# Binder variants against a Bacteroidota CoA-binding domain-containing protein

The target is a CoA-binding domain-containing protein from Bacteroidota.

Target sequence: MKTLVLGASLKTERYSFKAISMLQEYGYSVVAHGLRVGNIGNVTISKELIAYEDIDTITLYLNPKRQEEFYEYIILLKPRRVIFNPGTENPVLYKLLRDNGIDYDEACTLVLLRTNQY

Starting binder: QKLYGGYTKEELLERAYRFAKKMKKKTGISSPEDLLLIQFMYVEEIMDQNGDKNEEDIDDMYNEIKNQ

A model of the two together, with the target as the first chain:
């Protein structure tokens, strides 16, 4: 099960960094997109929008305004689900996901992982 | 009147509480300590996503959450 983290950061205090670290620790396959290229464990943050064919879950660490440039990319990837972490809730994107048969959930990724509900 | 992700402090704290109840339902978490932690994480994630994160405001909200 492959997870794409959108809004990845190299700053250890950011929740996207913590999510990438914990996903790896729990044995999930992880890819990441962000503004700065670098490595978090075995995961390299890409600045490019890679057309992955095997994304199960997209977890968002982008506010709604920053999500706008990714609407088409998210639909293209056709994940099973998109997770909206706190501060990322976006009814406009919810409608696009529903219209394309993609599930979504408002949740904290770290809590889902800690409770084995990911 | 400072805003955090478009919310007043009072609105943000109310949303944190509702979010913790939602996560409790999803995950079966019932310990009061864990529910407070989820509220704290919610507030931090909102502030982090919006560039509003600072120590003074975080401490203030943490105390509000602990004393509810």
């Amino acid at each position: 099960m492959k997870t794409l983290v959108l809004g990845a950061s190299l700053k250890t205090e950011r929740y996207s960094f913590k999510a990438i670290s914990m996903l790896q620790e729990y044995g999930y396959s992880v890819v990441a997109h962000g503004l700065r290229v670098g490595n978090i464990g075995n995961v390299t943050i890409s600045k490019e929008l890679i057309a992955y064919e095997d994304i199960d879950t997209i977890t968002l660490y982008l506010n709604p305004k920053r999500q706008e440039e990714f609407y088409e990319y998210i639909i293209l990837l056709k994940p099973r689900r998109v997770i909206f972490n706190p501060g990322t809730e976006n009814p406009v994107l919810y409608k696009l996901l529903r219209d394309n048969g993609i599930d979504y959930d408002e949740a904290c990724t770290l809590v889902l992982l800690r409770t084995n509900q990911y | 009147q400072k805003l955090y992700g478009g919310y007043t402090k009072e609105e943000l704290l109310e949303r944190a509480y509702r979010f913790a109840k939602k996560m409790k339902k999803k995950t079966g978490i019932s310990s009061p300590e864990d529910l407070l932690l989820i509220q704290f994480m919610y507030v931090e994630e909102i502030m982090d996503q919006n560039g509003d994160k600072n120590e003074e405001d975080i401490d203030d909200m943490y105390n509000e959450i602990k004393n509810q």

All structures and outcomes here are computed predictions, and none has been confirmed by experiment.

## Mutant 1

Problem: What follows from swapping L to I at position 37, in the starting binder's second helix?

Solution: Predicted binding is essentially unchanged, so the start remains the running best. L37 only grazes target R114, and I37 has no lasting target contact, suggesting there is little to lose here.

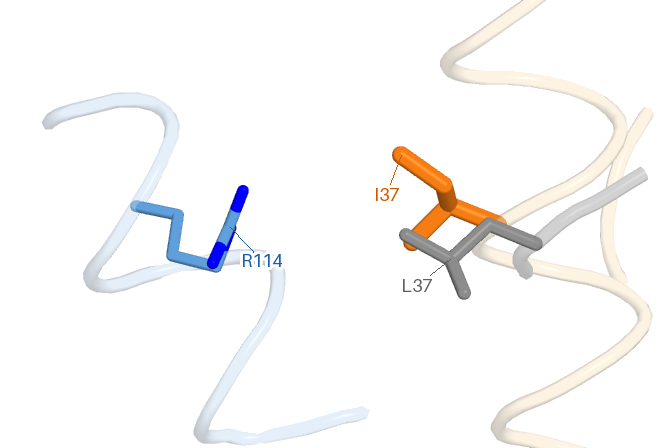
L to I at position 37 near target R114, with the old side chain gray, the new one orange and target residues blue. The close-ups each come from a single predicted structure, whose polar contacts are dashed; some don't hold up in repeat predictions, and the text doesn't count them.

## Mutant 2

Problem: How does E to N at position 44, in the second helix, fare?

Solution: The swap is expected to make little difference. Binder E44 lies against target Y15 and hydrogen-bonds to it, while the shorter N44 keeps only the packing. The bond may be dispensable, though contacts also shift elsewhere.

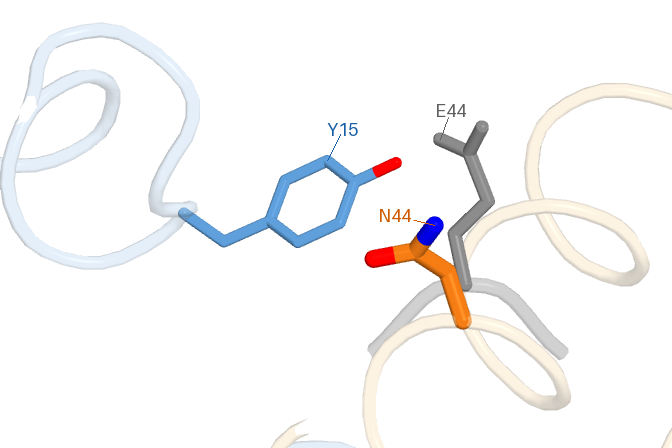
E to N at position 44, beside target Y15.

## Mutant 3

Problem: Does K to R at position 26, in the first helix, matter?

Solution: Predicted binding stays about level. Either positive side chain forms a salt bridge with target D105. The nearby bridge from binder K22 to target E106 disappears without evident cost.

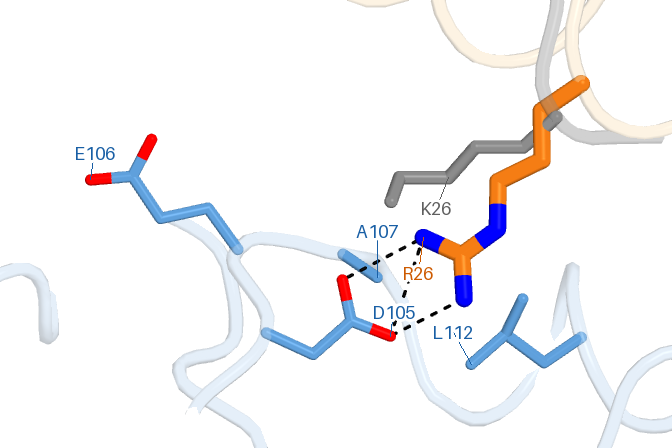
K to R at position 26, with target D105, E106, A107 and L112.

## Mutant 4

Problem: What does K to H at position 22, in the first helix, do?

Solution: It is expected neither to help nor to hurt. Binder K22 forms a salt bridge with target E106, whereas H22 hydrogen-bonds to that residue's backbone. One polar contact may stand in for the other.

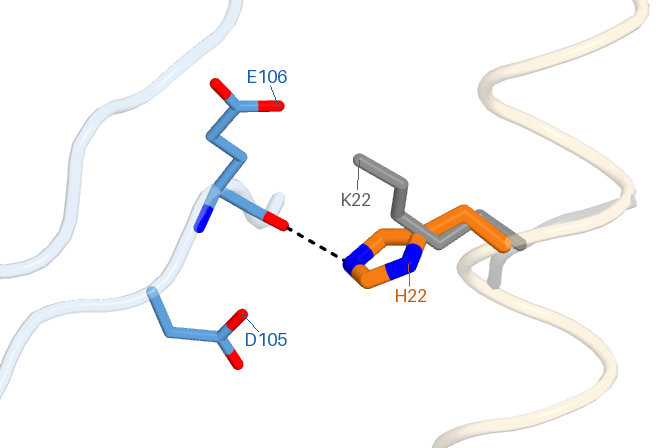
K to H at position 22, near target D105 and E106.

## Mutant 5

Problem: What is the effect of Y to R at position 42, in the second helix?

Solution: The swap is predicted to weaken binding greatly and is dropped. Binder Y42 rests on target P86, but with arginine the complex cannot be modelled reliably. Aromatic rings pack well against proline, and a flexible, charged side chain is probably a poor substitute.

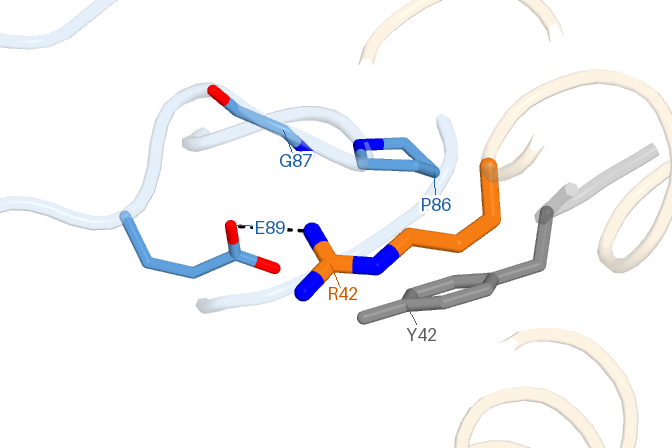
Y to R at position 42, with target P86, G87 and E89.

## Mutant 6

Problem: How does L to F at position 37 compare with the running best?

Solution: Predicted binding is about the same. The larger ring lies against target R114, which leucine hardly reaches, and binder D34 gains a salt bridge to that arginine. These added contacts bring no clear benefit.

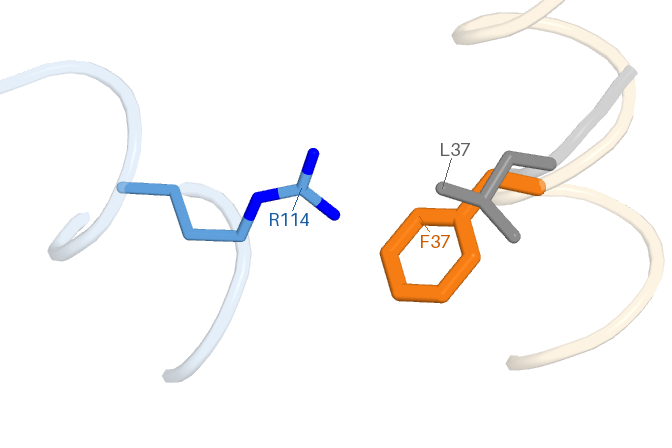
L to F at position 37, beside target R114.

## Mutant 7

Problem: What happens with K to L at position 26?

Solution: No real change in binding is predicted. The salt bridge to target D105 is lost, and leucine only brushes target D105, E106, A107 and Q117. Since lysine, arginine and leucine fare alike, positive charge seems optional here.

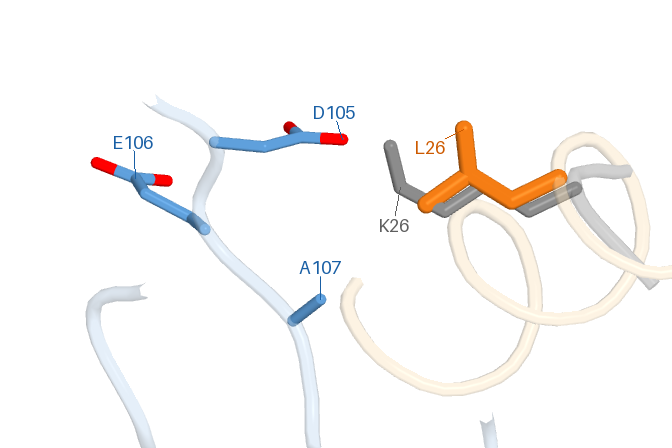
K to L at position 26, with target D105, E106 and A107.

## Mutant 8

Problem: What comes of combining L to E at position 37, M to D at position 41 and E to I at position 45, all in the second helix?

Solution: Together they are expected to hurt. Binder E37 and D41 both form salt bridges with target R114, and D41 hydrogen-bonds to target Y15, but methionine's packing against target L110 and V111 is gone. Binder I45 touches target Y15 and P86, as glutamate does. Lost hydrophobic contact may outweigh the new polar pairs, though no swap is isolated.

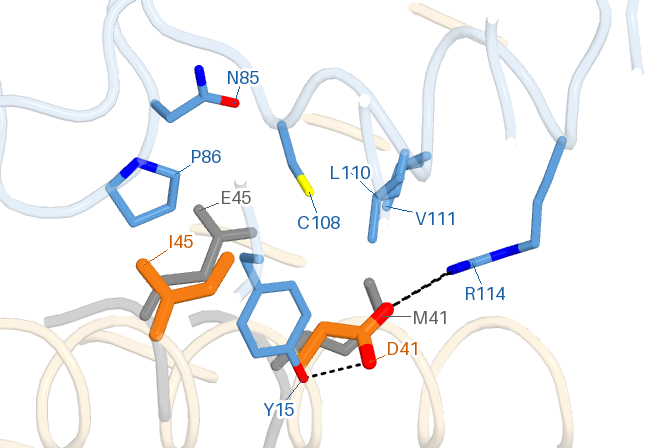
E to I at position 45 and M to D at position 41, with target Y15, P86, L110, V111 and R114.

## Mutant 9

Problem: How does the binder respond to I to R at position 38, in the second helix?

Solution: Predicted binding is reduced. Both side chains sit against target V111, so the contacts alone do not explain the drop. One possibility is the cost of holding a charge beside a hydrophobic surface.

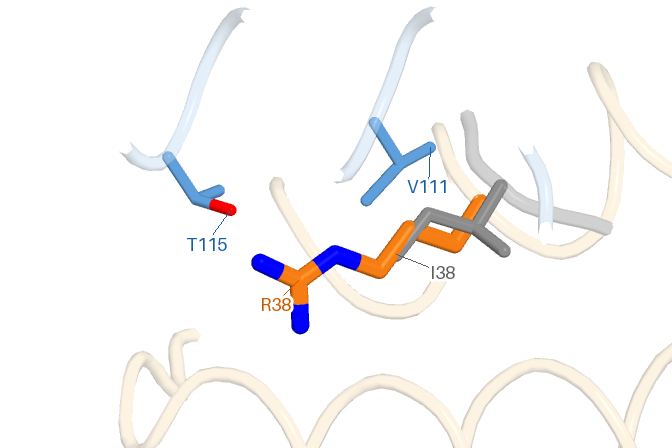
I to R at position 38, near target V111 and T115.

## Mutant 10

Problem: What does M to Y at position 41 change?

Solution: It leaves predicted binding roughly where it is. Tyrosine keeps methionine's contacts with target L110 and V111 and also reaches target Y15, C108 and R114. The site apparently has room for a ring without rewarding it.

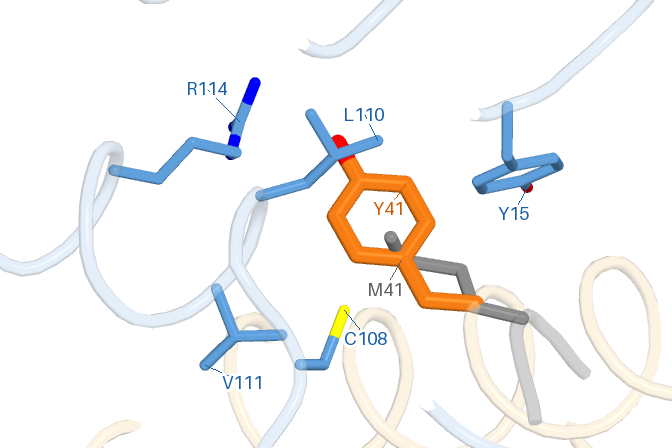
M to Y at position 41, among target Y15, C108, L110, V111 and R114.

## Mutant 11

Problem: How do M to V at position 41, E to Y at position 44 and E to I at position 45 fare together?

Solution: Predicted binding is sharply reduced. The original residues cover target Y15, P86, L110 and V111, while the mutant has no trustworthy placement from which to read contacts. Reshaping so much of one helix face may spoil the fit, but the blame cannot be divided.

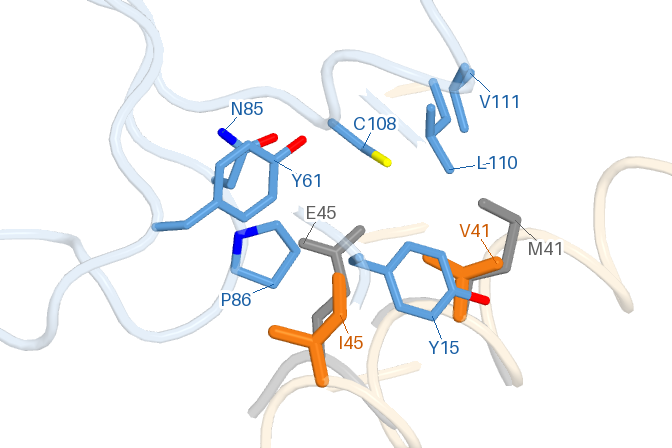
E to I at position 45 and M to V at position 41, with target Y15, P86, L110 and V111.

## Mutant 12

Problem: What results from K to E at position 22, Y to L at position 42 and E to Q at position 45?

Solution: The set is predicted to weaken binding. Binder E22 loses the salt bridge to target E106, whose charge it now shares. Binder L42 still meets target P86, but Q45 only skims that area and leaves target Y15. Charge repulsion or the missing aromatic ring could contribute, though this mutant cannot separate the swaps.

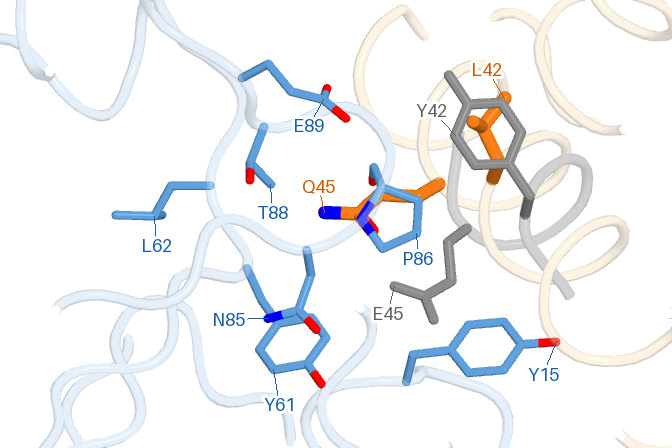
E to Q at position 45 and Y to L at position 42, with target Y15, Y61, P86 and E89.

## Mutant 13

Problem: What about M to V at position 23, in the first helix, with M to D at position 41 and E to L at position 45?

Solution: This combination is expected to hurt badly, and no dependable bound arrangement emerges. In the running best, binder M23 lies against target A107, V111 and L112, binder M41 against L110 and V111, and binder E45 against Y15 and P86. Replacing both methionines with shorter residues plausibly uncovers the hydrophobic patch, although individual effects are unknown.

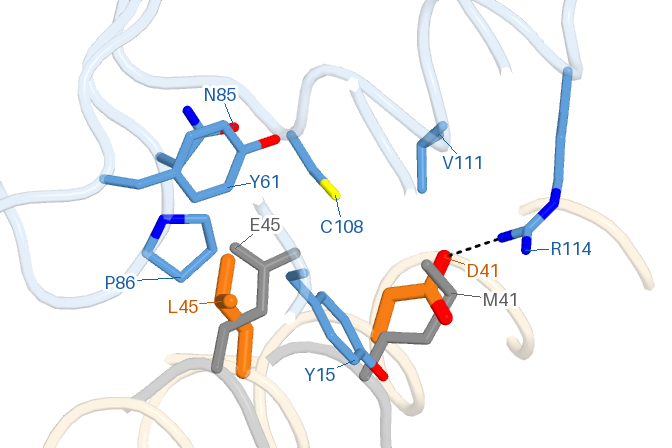
E to L at position 45 and M to D at position 41, with target Y15, P86, V111 and R114.

## Mutant 14

Problem: Where do K to M at position 26, E to V at position 45 and I to V at position 46 lead?

Solution: Predicted binding is reduced, so the start is still the running best. Binder M26 gives up the salt bridge to target D105. Binder V45 keeps contact with target Y15 and P86, and V46 touches target G87 as well as P86. Every mutant with a hydrophobic residue at position 45 has fared worse, though always alongside other swaps.

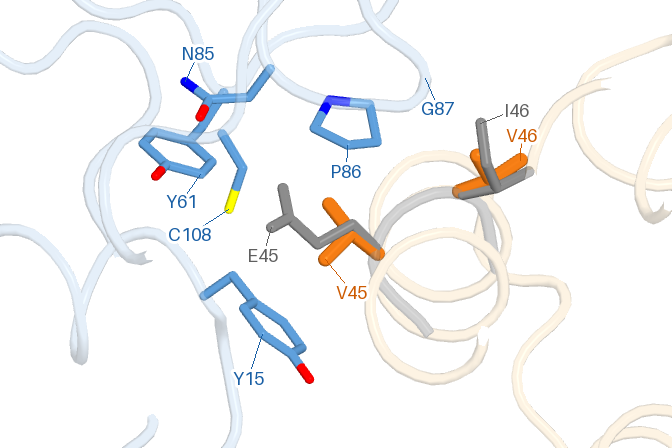
E to V at position 45 and I to V at position 46, with target Y15, P86 and G87.

## Mutant 15

Problem: What does E to Q at position 45 do alone?

Solution: It is predicted to strengthen binding greatly, and this mutant becomes the running best. Glutamine lies against target Y15 and P86 just as glutamate does, while binder Q49 gains hydrogen bonds to the backbone of target Y61 and N63. A neutral amide of similar shape may be easier to bury, letting the helix settle. The same swap appears in mutant 12, which suggests its companions there cancel the benefit.

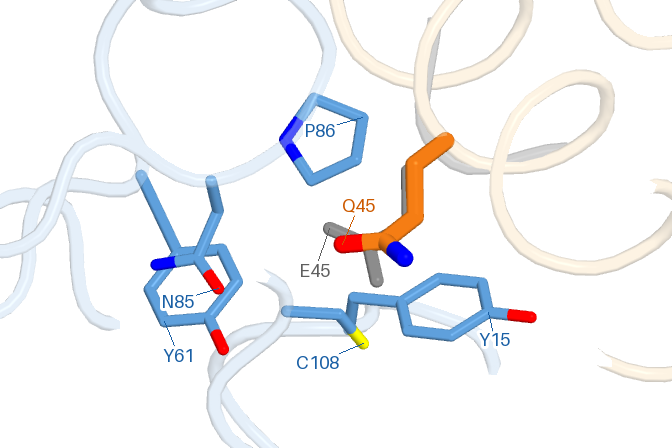
E to Q at position 45, with target Y15, Y61, N85, P86 and C108.

## Mutant 16

Problem: With binder Q45 in place, how does D to E at position 48, in the second helix, fare?

Solution: Predicted binding is improved, and the swap joins the running best. Binder D48 forms a salt bridge with target R14. E48 still lies against that arginine but trades the bridge for a hydrogen bond to the backbone of target Y15. The charge is the same, so the extra reach probably matters.

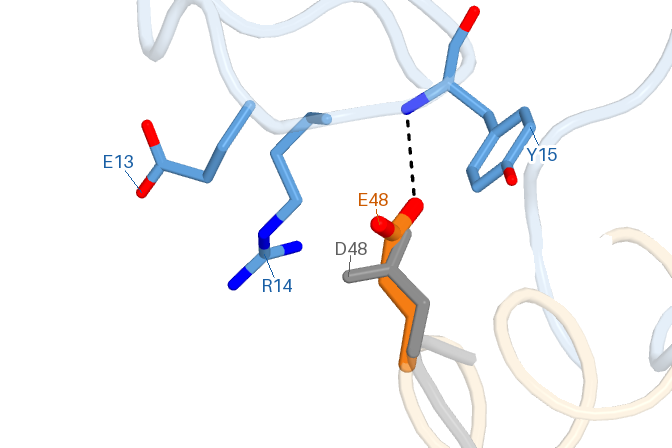
D to E at position 48, beside target E13, R14 and Y15.

## Mutant 17

Problem: What happens on adding Y to K at position 17, in the first helix, L to M at position 37 and I to V at position 46?

Solution: The trio is expected to help and is carried forward. Binder positions 17 and 37 make no lasting target contact before or after. Binder V46 rests on target P86, which I46 only grazes in the preceding running best. A closer fit may contribute, but no swap can be credited alone, and V46 also occurs in the less favorable mutant 14.

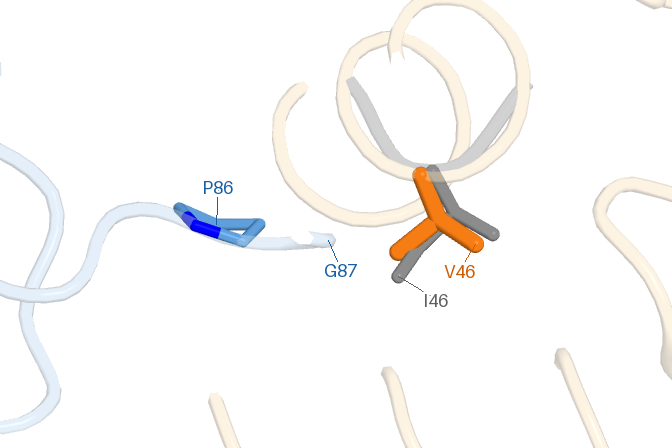
I to V at position 46, near target P86 and G87.

## What the predictions favor

Mutant 17 is the best overall, with a confidently modelled interface and predicted binding far stronger than the start's. It carries K17, M37, Q45, V46 and E48.

Final binder: QKLYGGYTKEELLERAKRFAKKMKKKTGISSPEDLLMIQFMYVEQVMEQNGDKNEEDIDDMYNEIKNQ

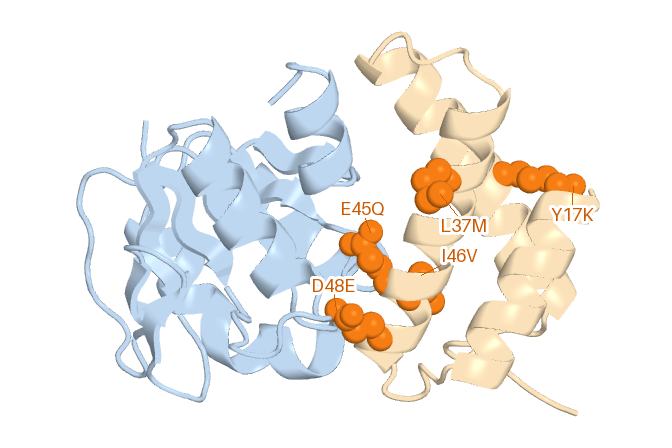
The whole final complex, with the target pale blue, the binder pale orange and side chains that differ from the start as orange spheres.

The predictions favor hydrophobic cover for target A107, L110, V111 and L112, supplied by binder M23, I38 and M41, with tyrosine tolerated at position 41. Around target P86 sit binder F19, Y42 and V46, and the tyrosine appears especially worth keeping.

The clearest gain comes from neutral, polar glutamine at binder position 45, accompanied by hydrogen bonds from binder Q49 to the target backbone. At position 48, glutamate is favored over the shorter aspartate. Binder positions 22, 26, 37 and 44 tolerate the single swaps tried, and extra contacts or salt bridges do not reliably improve predicted binding.

The predictions argue against arginine at binder positions 38 and 42. They also disfavor short side chains at position 41 and hydrophobic ones at position 45, although that evidence comes only from combined swaps.